Researcher: The target is a STAS domain-containing protein from Actinomycetota, and this site mixes exposed hydrophobic side chains with charged ones, mostly acidic. How can a minibinder cover the greasy surface without stranding those charges away from water?

The target sequence is MIEIATSPATTTLVITGDLDLAERDQFPEIAARVVGLRRQLLVIDMCAVTFMDSTGAAFLISLADSGRKRGGATVLRGTSDRDLFVLEVCGALDLFRIDRAHRCTDEFPLQGSTS

The 94-residue starting binder is SEPPEDFELAAIVLGEDLEKNEVIIILGFRSPKGRKVLLPIAVPADEEGRKRILELYKKAREIAKSDKPVEELLKVLKELGFDSVEELIEKLRN

Structure prediction before any mutation:
């Protein structure tokens, strides 16, 4: 499940569950919505991501590349070592700012929070 | 010798090398002790190669969720005719 929240400066994507080949049908529509919002900052919240493969990583990479072409930045928060390993193998870690200080809450295991 | 580490199949990455006209899958393994092992597999980017890599990819995704991903992957590599079985065994042994 992918949810979009906005503020004047920021688009926040909250991803719950698997981010992989099986979920790919929704990626073009979400990417178009994120591009259309034209915020300077994209925050991708991965606290509730359970699995990611290269199809999921390619989706994140396309968002980061689109933002960078418009002078924007993309921040990953709530990443696991496993998700970072996938991005490392894809050669794409340096497209993202990794927010290692973000604390995921244990109280919302199936529901994304707005934080 | 000690029992093998309990590696997980943590990364499954598809790619293409347009210069060499190859399709590629990279299988990434992590152990509880922090070892990382990569197994790249490349085949010609023809119709058969694409089908074989896609089938390996689909099976690998299910294998990554299983209890014994290395054992299951070795079986699938043999079944699909990939010659990477000995390479994986050696990489994980060291």
């Amino acid at each position: 499940m992918i949810e979009i929240a906005t503020s004047p400066a920021t688009t926040t994507l909250v991803i719950t569950g698997d981010l992989d080949l099986a979920e790919r049908d929704q990626f073009p529509e979400i990417a178009a919505r994120v591009v259309g919002l034209r915020r300077q900052l994209l925050v991708i919240d991965m606290c509730a991501v359970t699995f990611m493969d290269s199809t999921g990583a390619a989706f994140l990479i396309s968002l980061a590349d689109s933002g960078r072409k418009r002078g924007g930045a993309t921040v990953l928060r709530g990443t696991s070592d496993r998700d970072l390993f996938v991005l490392e193998v894809c050669g794409a870690l340096d497209l993202f700012r990794i927010d290692r200080a973000h604390r995921c809450t244990d109280e919302f295991p199936l529901q994304g929070s707005t934080s | 010798s000690e029992p093998p580490e309990d590696f997980e199949l943590a990364a499954i990455v598809l790619g293409e090398d347009l210069e060499k006209n190859e399709v590629i899958i990279i299988l990434g393994f992590r152990s509880p002790k922090g070892r990382k092992v990569l197994l790249p597999i490349a085949v010609p980017a023809d119709e058969e190669g694409r089908k074989r890599i896609l089938e390996l990819y689909k099976k690998a995704r299910e294998i990554a969720k299983s209890d014994k991903p290395v054992e299951e992957l070795l079986k699938v590599l043999k079944e699909l005719g990939f010659d990477s079985v000995e390479e994986l065994i050696e990489k994980l042994r060291n």

Modeller: That depends on which side chains it puts where. All the structures and outcomes here are computed predictions rather than measurements, and real binding may differ.

Researcher: Take each candidate against the reference, meaning the best design so far. What does L38M do in the binder's third strand?

Modeller: Predicted binding is weaker. Binder L38 rests against target F85, whereas the methionine candidate cannot be placed reliably. Both side chains are hydrophobic, so leucine's branched, less flexible shape may be what suits that ring.

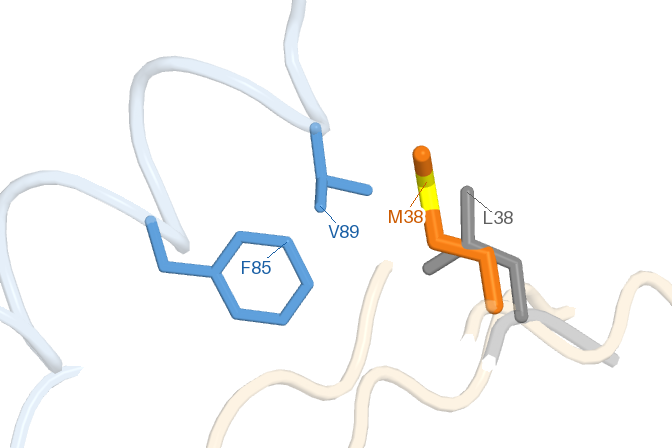
Binder swap L38M beside target F85 and V89, with the old side chain gray, the new one orange and target residues blue. Each close-up shows one of several predicted models, with close polar atoms joined by dashes; the description keeps to bonds found in a majority of the models.

Researcher: What about E8Y+L9K+A11V+I12G, along the first strand?

Modeller: Computed binding goes down sharply, leaving no dependable pose. In the reference, binder E8 and L9 only graze target R82, A11 sits against target F85 and V86, and the I12 backbone hydrogen-bonds to target S54. Valine might crowd the interface and glycine might loosen the strand, but no single swap can be blamed.

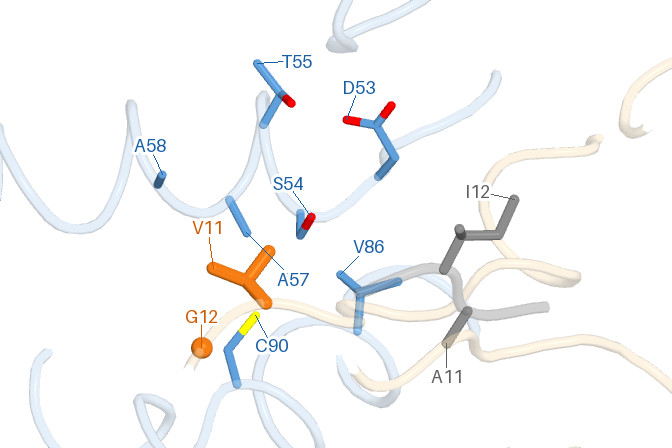
Binder swaps A11V+I12G laid onto the earlier design's pose, near target D53, S54, T55 and V86.

Researcher: And I12N alone?

Modeller: It is expected to hurt. Binder I12 bonds backbone to backbone with target S54. Asparagine could do that in principle, yet the binding arrangement becomes uncertain. Isoleucine favors an extended strand, so it may hold the backbone in position for that bond.

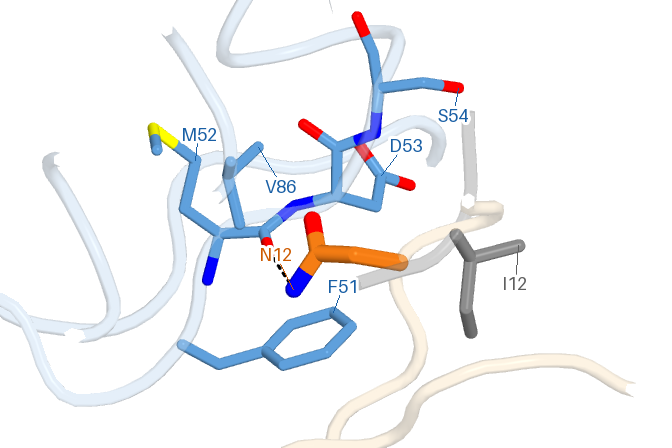
Binder swap I12N with target F51, D53, S54 and V86.

Researcher: How does F29Y fare, in the second strand?

Modeller: Predicted binding is about the same. Either ring merely brushes target F85, and the added hydroxyl finds no target partner. Binder I26 loses its contact with target V89 at no evident cost. The starting design remains the reference.

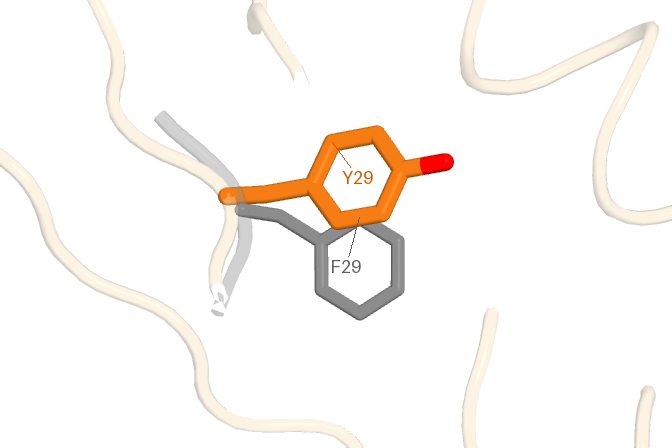
Binder swap F29Y, with no target residue close enough to be drawn.

Researcher: What about its neighbor, R30M?

Modeller: Predicted binding is stronger, and this candidate becomes the reference. Binder R30 lies against target F85; methionine keeps that contact and also touches target D81. An uncharged, hydrophobic side chain plausibly covers this face of the target helix better.

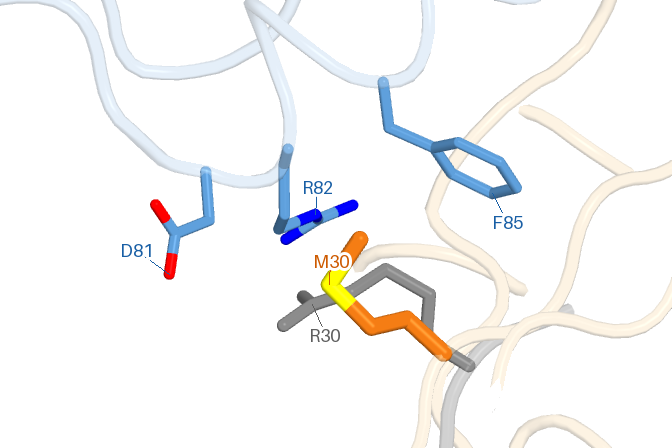
Binder swap R30M with target D81, R82 and F85.

Researcher: Back in the first strand, what does A10D do?

Modeller: It is predicted to be tolerated, with no clear gain, so alanine stays. Both residues contact target R82 and F85. Aspartate might seem a natural partner for that arginine, but no salt bridge appears.

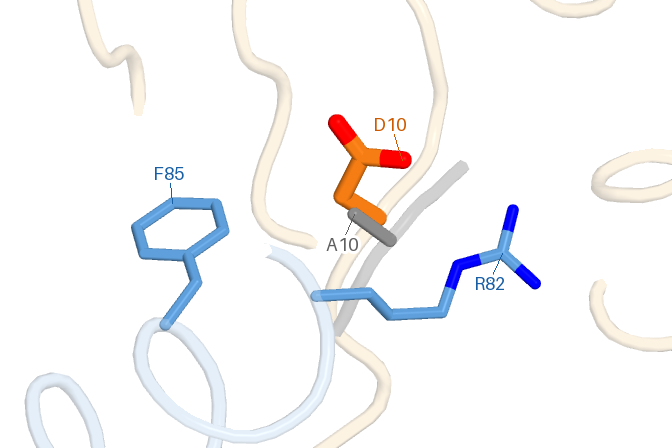
Binder swap A10D with target R82 and F85.

Researcher: And Y57H, in the binder's first helix?

Modeller: Computed binding goes down. Binder Y57 leans on target L21 and D53 and hydrogen-bonds to that aspartate. Histidine makes no consistent target contact, probably because its reach is shorter. Binder R61 gains a salt bridge to target D53, which does not make up the loss.

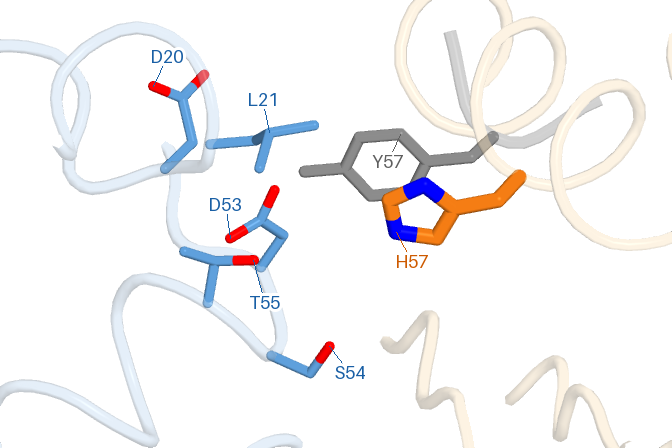
Binder swap Y57H with target L21, D53 and T55.

Researcher: What happens with A11L, in the first strand?

Modeller: That is predicted to be very damaging. Binder A11 fits against target F85 and V86, and with leucine no convincing complex emerges. The likely reason is space: a hydrophobic spot that accommodates a methyl group need not have room for more.

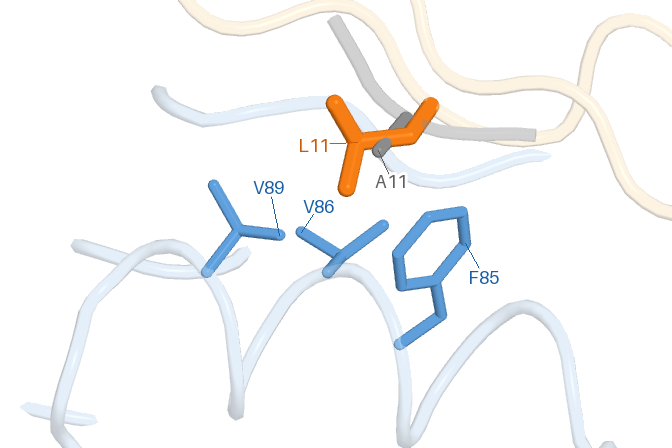
Binder swap A11L with target F85, V86 and V89.

Researcher: How about Y57K?

Modeller: Predicted binding is much weaker. The swap removes the ring that meets target L21 and the hydroxyl suited to target D53, and the binder's placement becomes unclear. A flexible, positive side chain seems a poor substitute, even beside an acidic residue.

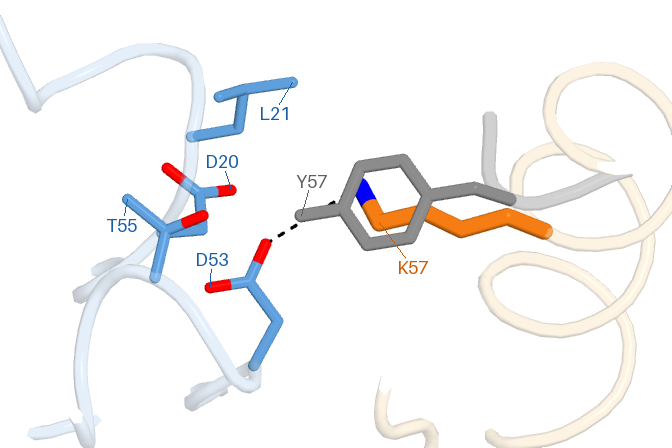
Binder swap Y57K with target D20, L21, D53 and T55.

Researcher: And V13K, in the first strand?

Modeller: This swap is expected to hurt. Binder V13 nestles among target S54, V89 and C90, while lysine keeps only C90. The backbone of binder L14 also loses its hydrogen bond to target S54. A long, charged side chain probably fits this largely nonpolar spot badly and disturbs the adjoining backbone.

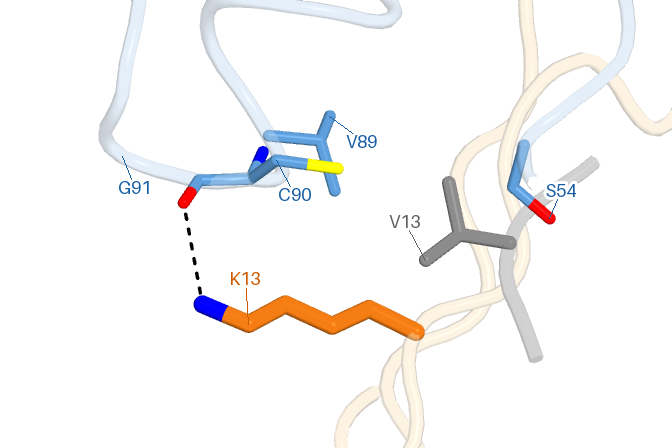
Binder swap V13K with target S54, V89 and C90.

Researcher: What does A10Y do?

Modeller: Computed binding falls steeply. Alanine lies against target R82 and F85, but the tyrosine candidate has no trustworthy pose. Since aspartate is tolerated here, the trouble is more likely the ring's bulk than its polar group.

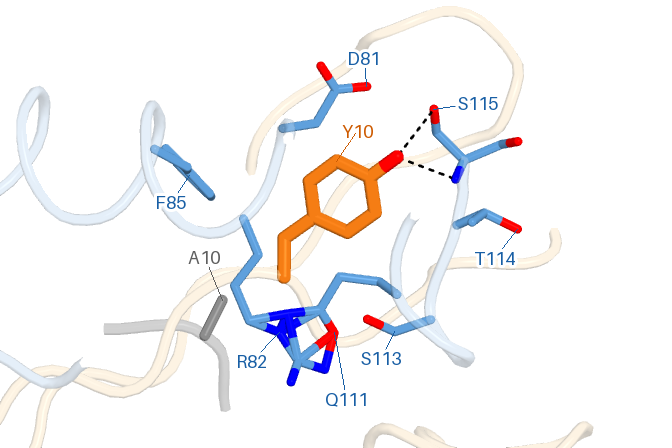
Binder swap A10Y with target residues including D81, R82 and F85.

Researcher: What about R61W, in the first helix?

Modeller: It is predicted to be damaging. Binder R61 forms salt bridges with target D18 and D20 and rests on target F51. Tryptophan contacts target D20, F51 and D53 and hydrogen-bonds to D53, but cannot pair charges. Meanwhile, target S54 gains a hydrogen bond from the backbone of binder I12 and loses the one with binder L14. This acidic patch appears to reward a positive charge more than a broad ring.

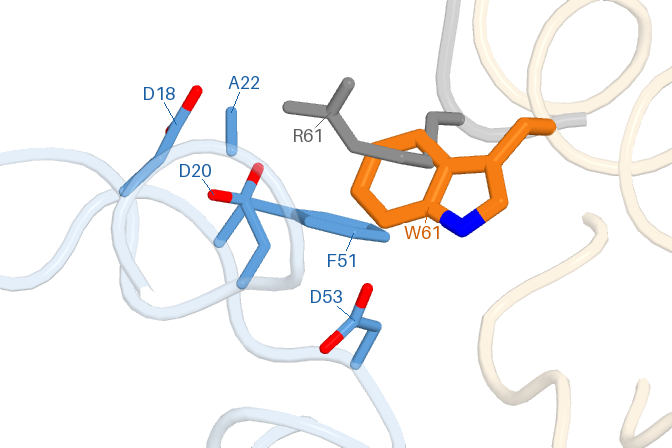
Binder swap R61W with target D18, D20, F51 and D53.

Researcher: And P40R, in the third strand?

Modeller: Computed binding goes up, so P40R joins R30M in the reference. Neither proline nor arginine keeps a steady hold on the target, and the contacts do not explain the gain. Removing a proline might let the strand form more regularly.

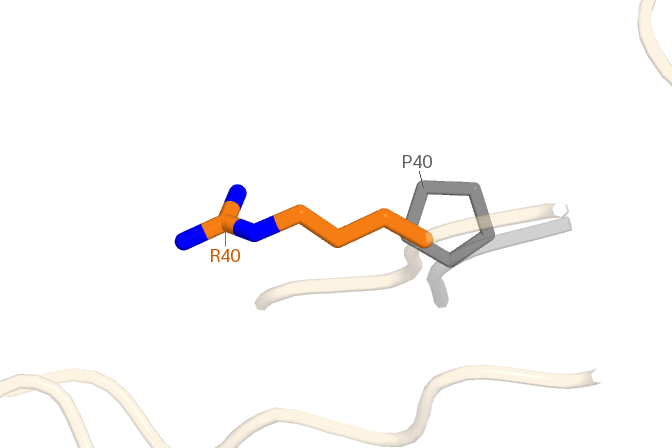
Binder swap P40R, with no target residue near enough to be shown.

Researcher: How does Y57Q compare?

Modeller: Predicted binding is weaker. In this reference, binder Y57 touches target L21 and D53 and hydrogen-bonds to target D53 and T55. Glutamine retains L21 and T55 but lets go of D53. The backbone pairing of binder I12 with target S54 disappears, as does the contact of binder M30 with target D81, although binder R61 gains packing and a salt bridge with target D18. Together, the replacements suggest that this position needs tyrosine's combination of ring, reach and hydroxyl.

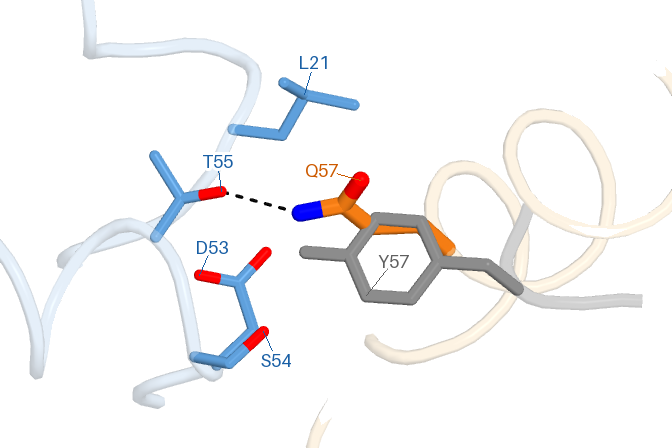
Binder swap Y57Q with target L21, D53, S54 and T55.

Researcher: What about N21G+D46T+K58F+L73M, spread over the binder's second strand, a loop, and its first and second helices?

Modeller: The set is predicted to be advantageous and enters the reference. Binder F58 lightly touches target L21, where lysine had no lasting contact; the other swapped positions have none before or after. Elsewhere, binder E8 now meets target R82, binder I12 meets target F51, and binder R61 gains a salt bridge to target D18. The interface may settle a little differently, but the credit cannot be divided among the swaps.

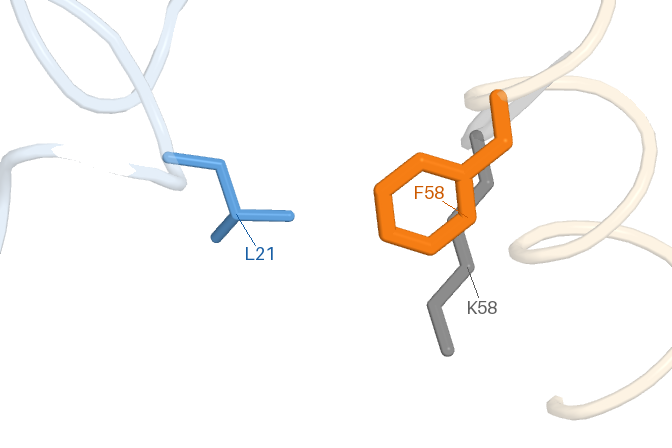
Binder swap K58F with target L21.

Researcher: And L54M+D83N, in the first helix and a loop?

Modeller: The pair is expected to help and is carried forward. Binder position 54 only skims target L21 as either leucine or methionine, and binder position 83 has no consistent target contact either way. The contacts explain neither the gain nor which swap supplies it.

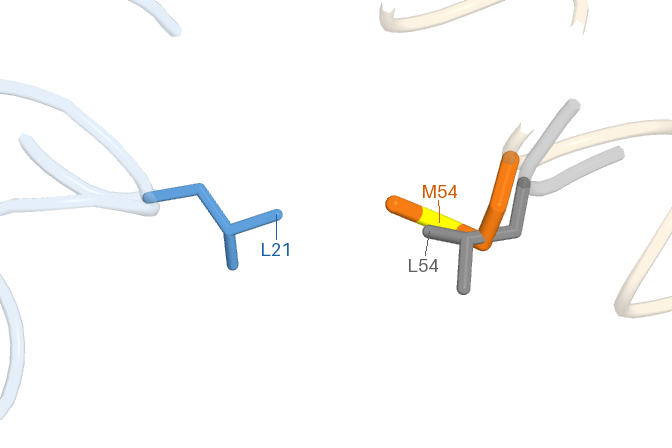
Binder swap L54M with target L21.

Researcher: Which design comes out best overall?

Modeller: The one carrying N21G+R30M+P40R+D46T+L54M+K58F+L73M+D83N. Its predicted binding is much stronger than the starting binder's, and its interface is modelled with confidence.

Its sequence is SEPPEDFELAAIVLGEDLEKGEVIIILGFMSPKGRKVLLRIAVPATEEGRKRIMELYFKAREIAKSDKPVEEMLKVLKELGFNSVEELIEKLRN

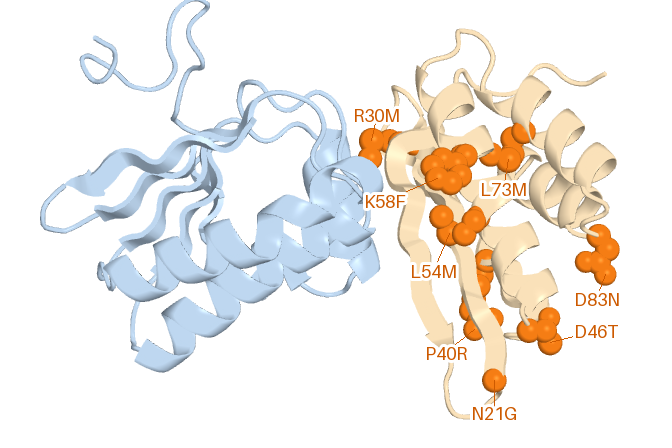
The whole final complex, with the target pale blue, the binder pale orange and side chains that differ from the start as orange spheres.

Researcher: So what does this target want from a binder?

Modeller: The predictions favor a closely fitted hydrophobic surface over target F85, V86, V89 and C90. On the binder, that means small residues at 10 and 11, valine at 13, methionine at 30 and leucine at 38, with I26 alongside. The backbones of binder I12 and L14 hydrogen-bond to target S54, apparently helped by a strand-favoring residue at 12. Binder E8 and K36 pair with target R82 and E88, though no swap isolates their value.

Against the target's loops, the predictions favor binder Y57, spanning target L21 and D53, and binder R61, pairing with target D18 and D20 and joining binder A64 against target F51. They disfavor bulk at binder positions 10 and 11, asparagine at 12, lysine at 13, methionine at 38, and giving up the tyrosine at 57 or the arginine at 61. With those contacts preserved, swaps at positions that hardly meet the target can still raise computed binding.